Changes to a minibinder against BamE

The target is the beta-barrel assembly machine subunit BamE, from Alcaligenaceae.

Target sequence: MSIALLLRRGACLLGTAALLAACASPAGIQPGESGSAVTTRLGRPTLERPLPGGGQRLIYSSQPMGQYAWITDVGPDGKVIGTTQALTSERFRMLDSGHWDTERLLFEFGPPAEITRVGLKGEQIVWGYRFREDGVWNSLMYVYVTDKGVVTRYHPGPDPLMEPRFQLGM

Starting binder: MSEEEIEQFLEEILVQVNSFLRKNFGKSVTYEEFLEYADEDLEVYLKAEDLDEARKKFRISLFKFFKKFQ

Backbone model:
């Protein structure tokens, strides 16, 4: 058995792992693809919602442990309109305008990584979204929600899950 | 930063600390306890020009704050 054959087997194993990771994400989804083909390839979305004007929004979220959530919009003709990364600083700035509630958060960002009640008696509710902020920071987006499901404030901060584990392993 | 921005920044840090402590250790700290432990680390960030600058500078040190309150 040659060394070249062993290297080809190793490359195939690495390629297989890469393909599995790519298949677990919407990378490579093209506009005009069949929406049913997307769900066959990627499986059941984390969240599915009707689009205004018809069609469906599919959300493939890596929350709670991952940093990404992919939106794939499928038109009323059953064809992919497009795919985008939901969890970015630019998209979170949408919270600066208009009225936001928990349903709109789910529609635009998918399920959060965590929902935490804070304050001495748990009177503040925070939805936390884990994301890669501006390509450099491992962050949580803190989104403040009232008991009635209304968003009042948001700000980013460091992600303690990523930072403590990394620092402790050094 | 204005006094209002400083207060908002400190409240944001407190929420972040308590979200971490509640999730991982079932505990929380008061605003006064937080300030007692965080005073020297915060001085650098409170001199930031605005809230966005303070938030960016703070993210490097937040792990130290989490450890202080364990």
């Amino acid at each position: 058995m040659s060394i070249a054959l062993l290297l080809r087997r190793g490359a195939c194993l690495l390629g297989t792992a890469a393909l599995l990771a790519a298949c677990a994400s919407p990378a490579g989804i093209q506009p005009g693809e069949s929406g049913s083909a997307v769900t066959t390839r990627l499986g059941r979305p984390t969240l599915e919602r009707p689009l205004p004007g018809g069609g469906q929004r599919l959300i493939y979220s890596s929350q709670p442990m991952g940093q990404y959530a992919w939106i794939t919009d499928v038109g009323p003709d059953g064809k992919v309109i497009g795919t985008t990364q939901a969890l970015t600083s630019e998209r979170f700035r949408m919270l600066d305008s208009g009225h936001w509630d928990t349903e709109r958060l789910l529609f635009e960002f998918g399920p959060p990584a965590e929902i935490t009640r804070v304050g001495l008696k748990g009177e503040q509710i925070v939805w936390g979204y884990r994301f890669r902020e501006d390509g450099v920071w491992n962050s949580l987006m803190y989104v403040y929600v009232t008991d009635k499901g209304v968003v009042t404030r948001y700000h980013p901060g460091p992600d303690p899950l990523m930072e403590p584990r990394f620092q402790l392993g050094m | 930063m204005s006094e209002e921005e400083i207060e908002q920044f400190l409240e944001e840090i407190l929420v972040q600390v308590n979200s971490f402590l509640r999730k991982n250790f079932g505990k929380s700290v008061t605003y006064e306890e937080f300030l007692e432990y965080a005073d020297e680390d915060l001085e650098v960030y409170l001199k930031a020009e605005d809230l966005d600058e303070a938030r960016k500078k703070f993210r490097i040190s937040l792990f130290k704050f989490f450890k202080k309150f364990q």

Every structure and outcome here is a model's prediction, not an experimental result.

1. Is R59M/F63E a good or bad idea for binding? Prediction: a bad one; binding drops sharply. In the starting binder, our first parent, R59 on helix 4 forms a salt bridge with target E133 and a hydrogen bond with target S139, while F63 has no steady partner. The variant cannot be placed reliably. Methionine cannot replace arginine's charge, a plausible cost, though F63E may contribute.

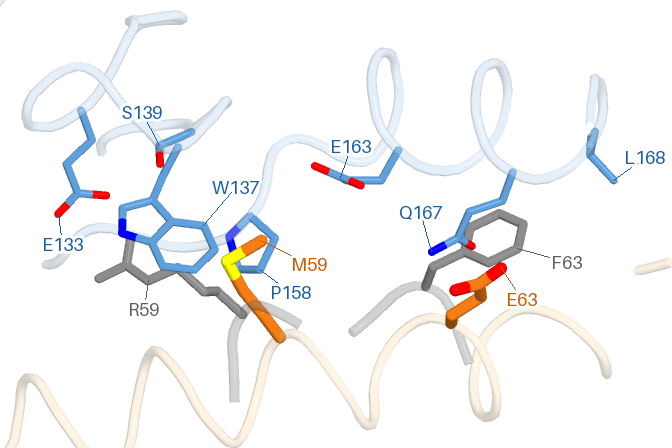
R59M/F63E overlaid on the parent's pose near target E133, W137 and S139, with old side chains gray, new ones orange and target residues blue. Throughout, dashed lines are the polar contacts of just the one model drawn; the text counts only contacts that most of the models share.

2. Does K23L/N24R/F63V leave binding better or worse than the parent's? Prediction: far better. On helix 1, K23 pairs with target E114 but lies near the like-charged target R130; leucine instead rests against target P160 and L161. Two idle binder positions also engage: R24 hydrogen-bonds to the backbone of target F166, and V63 meets target R165 and F166. Covering this largely nonpolar patch probably helps, and all three changes enter the new parent.

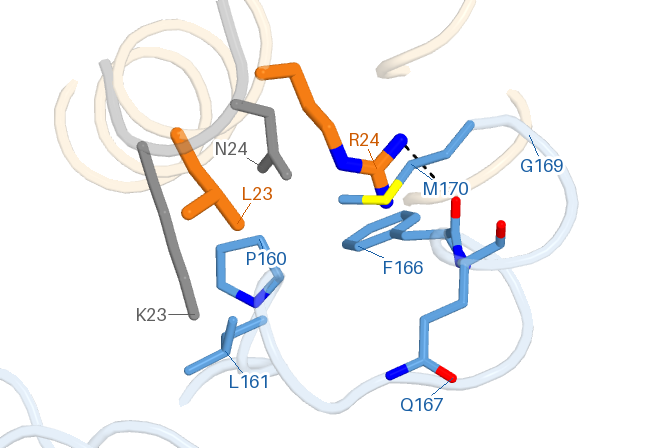
K23L/N24R near target P160, L161, F166 and M170, with the old binder overlaid on the new pose.

3. Does R22Q/V63E damage the interface? Prediction: yes, binding likely suffers. R22 on helix 1 has a salt bridge with target E114, whereas glutamine finds no lasting contact. E63 still lies against target R165 and F166 but forms no salt bridge. Either the lost charge pair or a carboxylate beside an aromatic ring could be responsible. The parent stays.

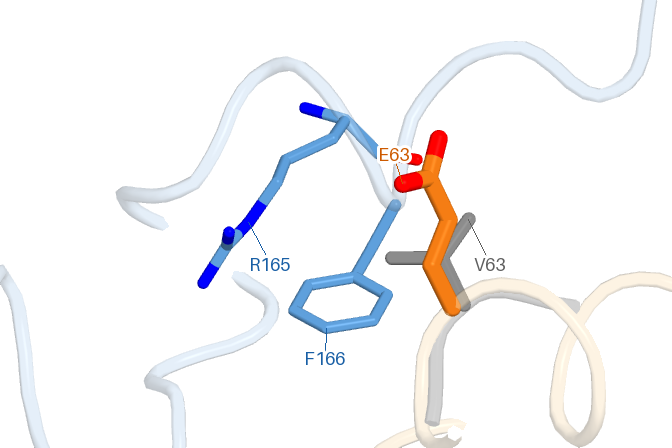
V63E beside target R165 and F166.

4. How does Q8W/V15W/L62R compare with the parent in affinity? Prediction: it falls far short and is dropped. In the parent, Q8 touches target R153, V15 nestles among target V118, V126, Y142 and Y144, and L62 meets target P158 and F166. No dependable pose emerges for the variant. Tryptophan may overfill valine's space, and arginine may suit leucine's nonpolar surroundings poorly.

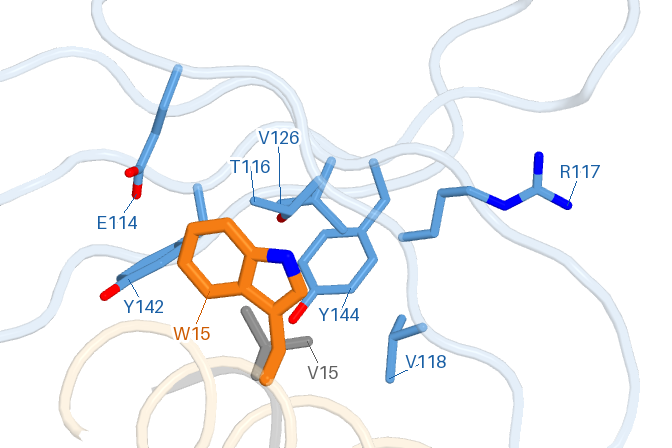
V15W overlaid on the parent's pose among target V118, V126, Y142 and Y144.

5. What does V15P/F20L/L62Y do to recognition of the target? Prediction: recognition suffers greatly. P15 keeps target V118 and Y142 but loses V126 and Y144. L20 keeps target P160 but loses F166, while Y62 retains leucine's partners. Thinner packing and proline's tendency to disrupt a helix could both matter. We keep the parent.

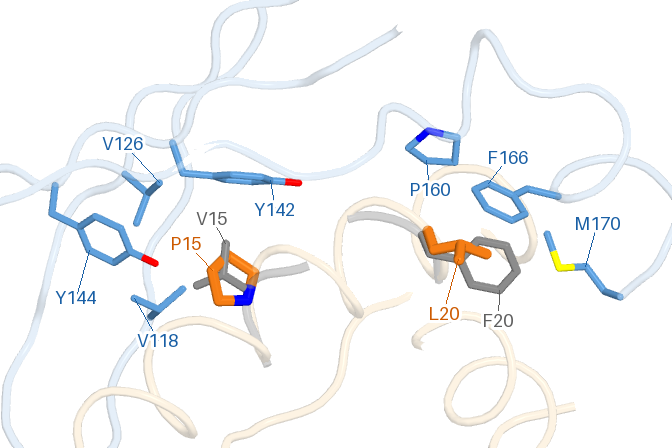
V15P/F20L with target V118, Y142, Y144, P160 and F166.

6. After E11L/R59T, does the binder attach better than before? Prediction: no, less well. E11 on helix 1 bonds with target Q124 and pairs with target R153; leucine trades these for packing against target V118 and G119. T59 loses the bridge to target E133. The new packing apparently cannot repay the lost polar interactions, and the parent stands.

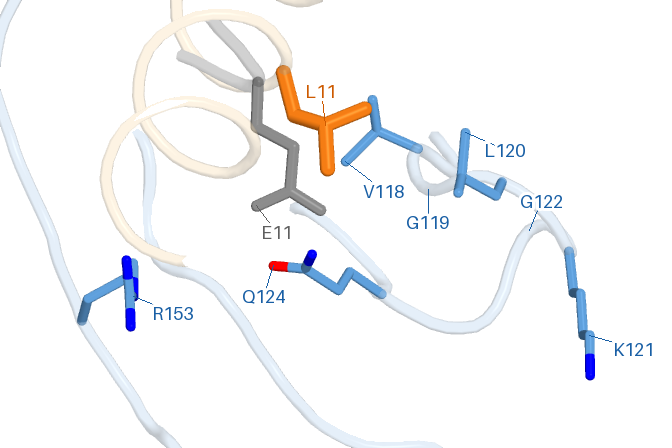
E11L near target V118, G119, Q124 and R153.

7. Y37I/L62W: good or bad for binding? Prediction: good; affinity rises. Tryptophan on helix 4 keeps leucine's contacts with target P158 and F166 and extends to P160 and E163. Broad rings often sit well against prolines, which may explain the gain. Binder position 37, on helix 2, has no steady contact either way, but an indirect effect remains possible. Both changes carry forward.

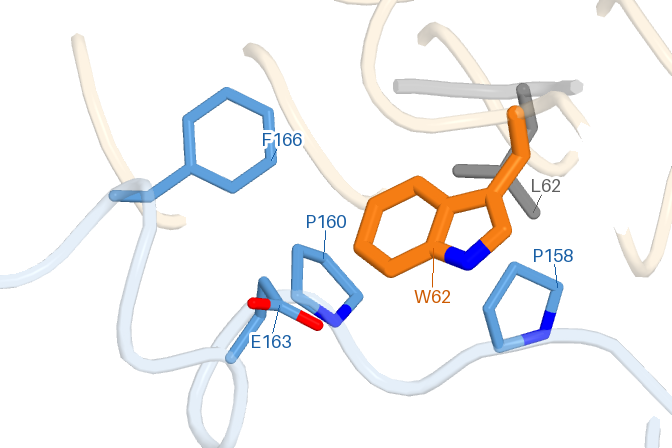
L62W with target P158, P160, E163 and F166.

8. Is binding better or worse than the parent's after E11K/Q16D? Prediction: much worse. The parent's E11 pairs with target R153, and its Q16 lies against target Y142 and H155. Without a trustworthy pose for the variant, we can only infer that lysine repels that arginine, or that the shorter, charged aspartate fits poorly against the rings. Neither change is kept.

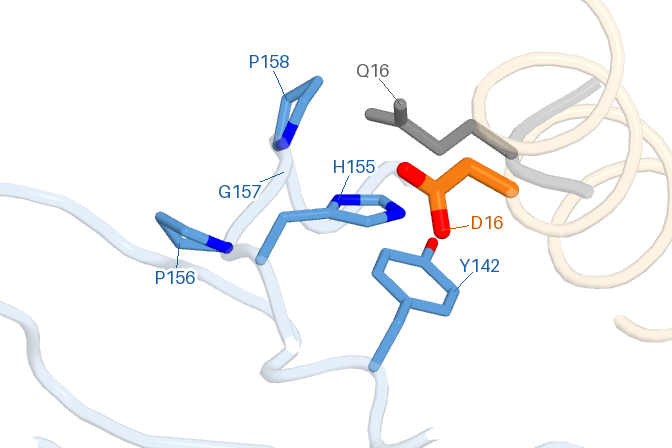
Q16D overlaid on the parent's pose near target Y142 and H155.

9. Would Q16R/L23K harm the interface? Prediction: yes, binding likely suffers badly. The variant has no convincing placement. Arginine may crowd target Y142 and H155, where glutamine fits, while lysine puts a charge where leucine touches target L161. Restoring K23 undoes part of step 2, but neither step isolates it. The parent remains.

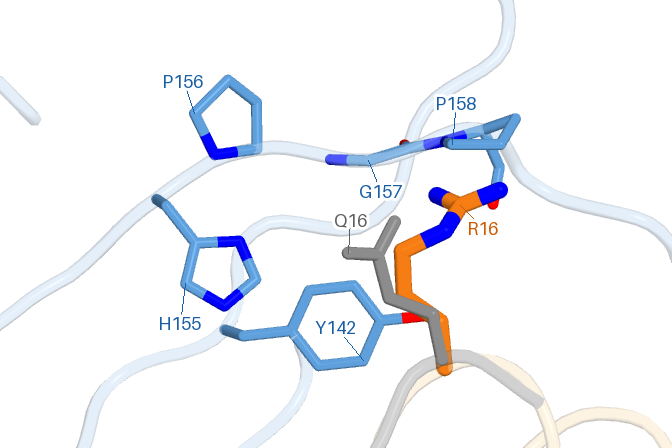
Q16R overlaid on the parent's pose near target Y142, H155 and P156.

10. How does the affinity of E12R/R55E compare with the parent's? Prediction: it falls well short, by a large margin. E12 on helix 1 pairs with target R153 and touches H155, while R55 on helix 4 only grazes that histidine. The variant yields no reliable pose and is set aside. Placing arginine opposite arginine plausibly turns attraction into repulsion.

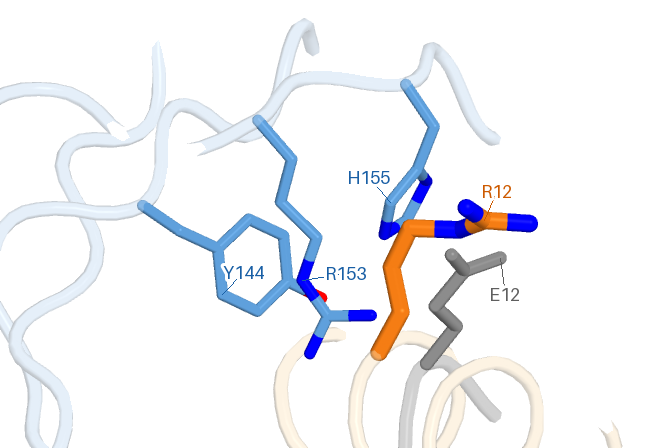
E12R overlaid on the parent's pose near target Y144, R153 and H155.

11. How does L14G/Q16N/K67P affect recognition? Prediction: it suffers severely. In the parent, L14 brushes target V118, Q16 meets target Y142 and H155, and K67 rests on target F166. The variant sits differently, with none of the new residues in steady contact. Glycine and proline may destabilize helices 1 and 4, and asparagine may lack reach. The parent is retained.

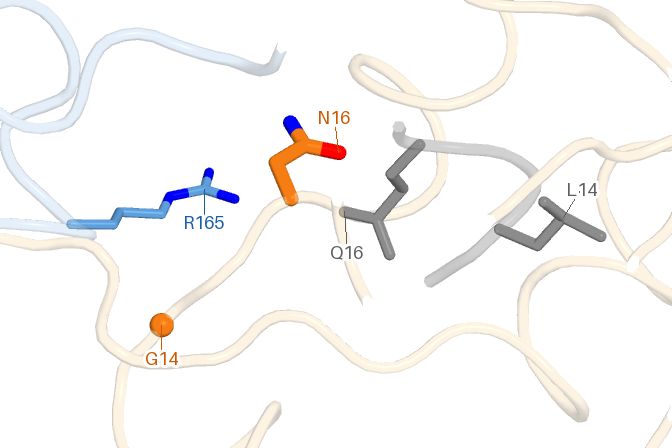
L14G/Q16N with target R165, the old binder overlaid on the new pose.

12. With Q8I/W62S, does the binder attach better? Prediction: yes, it does, and this becomes the parent. I8 touches target R153 as glutamine does. Serine keeps only target P158 of tryptophan's partners, while binder E12, S19 and R24 gain contacts with target Y144, Y142 and P160, respectively. Helix 1 may settle more favorably, though the contacts at the changed positions do not explain the gain. A large ring at 62 appears dispensable.

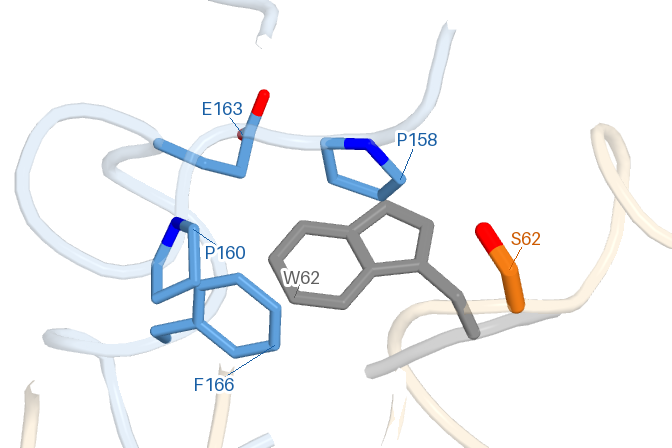
W62S with target P158, P160, E163 and F166.

13. Is E12D/D39K a good or bad move? Prediction: bad; binding drops steeply. D12 keeps the bridge to target R153 and adds a hydrogen bond to H155, but loses Y144. Binder loop position 39 has no steady contact before or after. The pose shifts, and binder R59 loses its bridge to target E133. Perhaps the shorter acid pulls the binder out of register, though D39K could contribute. Both are discarded.

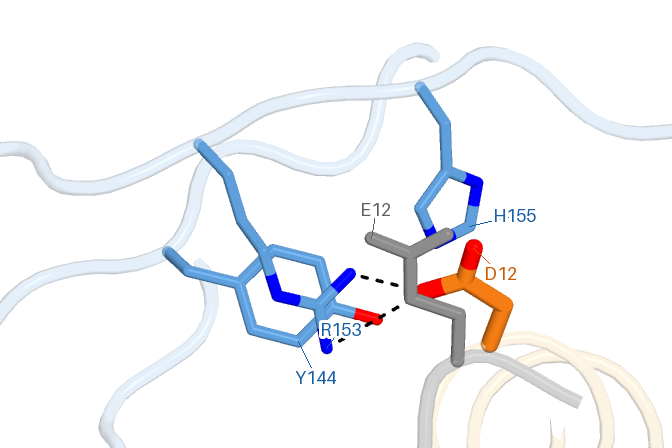
E12D beside target Y144, R153 and H155.

14. Does D52E/R59H bind better or worse than the parent? Prediction: worse. Histidine loses arginine's bridge to target E133 and its packing against P156 and G157, and the pose shifts. Position 52, also on helix 4, holds no steady contact in either form. Histidine is probably too short and too weakly charged to substitute, and the parent stays.

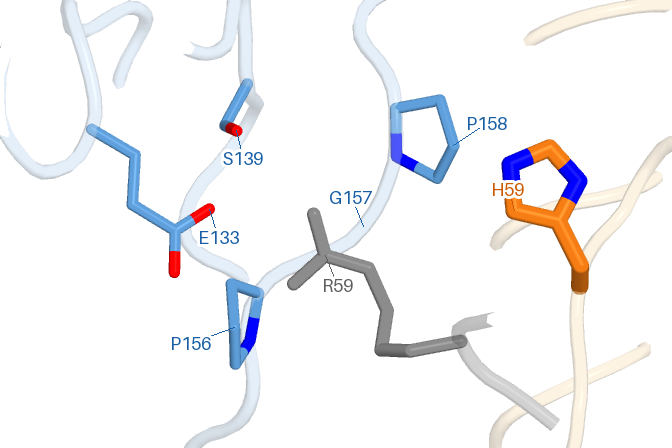
R59H near target E133, P156 and G157.

15. Does Y31K/R55L weaken the interface? Prediction: yes, likely by a lot. Y31 on helix 2 rests against target L120, and R55 skims target R153 and Y154; neither replacement holds a contact. The binder shifts, and its E11 loses the bridge to target R153. Tyrosine may provide a nonpolar brace that lysine cannot. We keep the parent.

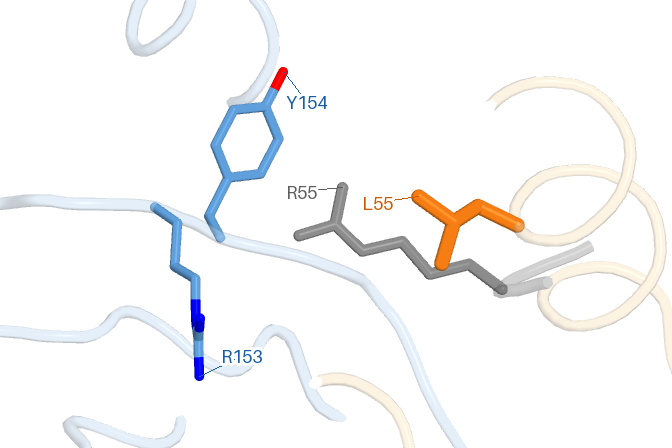
R55L beside target R153 and Y154.

16. How does S19A/E40G measure up in affinity? Prediction: it outperforms the parent and replaces it. Alanine gives up serine's hydrogen bond to target Y142 but still lies against the ring. Binder loop position 40 has no steady partner either way. No new contact explains the gain; alanine may stabilize helix 1, or glycine may ease the loop.

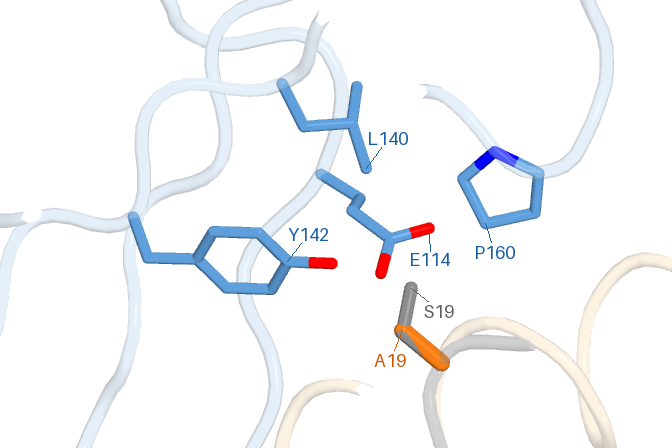
S19A near target E114, L140, Y142 and P160.

17. What is the effect of A19F/R59V on recognition? Prediction: it suffers heavily. Phenylalanine reaches beyond target Y142 to E114, T116, G128 and L140, but V59 loses the bridge to target E133 and merely brushes P158. Binder L23 and R24 also lose interactions with target P160. The lost bridge, displacement by the bulky ring, or both may outweigh the added packing. The parent stands.

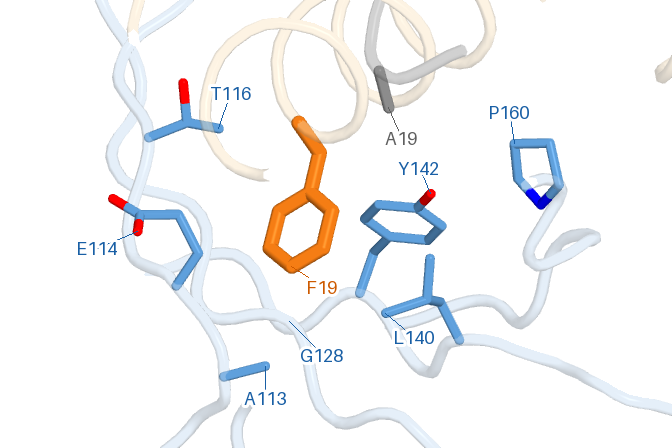
A19F among target E114, T116, G128, L140 and Y142.

The best design comes from step 16. It carries Q8I/S19A/K23L/N24R/Y37I/E40G/L62S/F63V and is predicted to bind far better than the start, with a confidently modelled interface.

Final binder: MSEEEIEIFLEEILVQVNAFLRLRFGKSVTYEEFLEIADGDLEVYLKAEDLDEARKKFRISSVKFFKKFQ

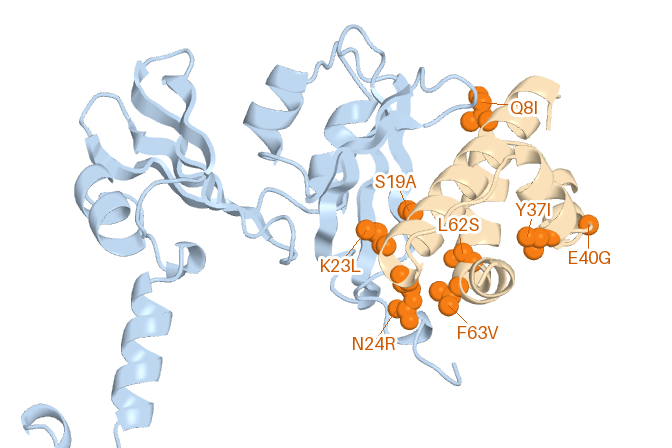
The final complex, with the target pale blue, the binder pale orange and side chains that differ from the start as orange spheres.

What, then, does this target want? The predictions favor helices 1 and 4 presenting complementary charges: glutamates at binder positions 11 and 12 for target R153, and arginines at 22 and 59 for target E114 and E133. They favor compact V15 and A19, with neutral Q16, around target Y142, and Y31 against target L120. Across the target's stretch from P158 to F166, they favor nonpolar F20, L23, V63 and F66, with binder R24 and K67 bonding to the target backbone.

The predictions argue against reversing or removing those paired charges, shortening E12, putting charges on nonpolar contacts, and placing proline or glycine within the contact helices. Extra bulk is no assurance of improvement. Because every step combines changes, each preference at a single position remains an inference.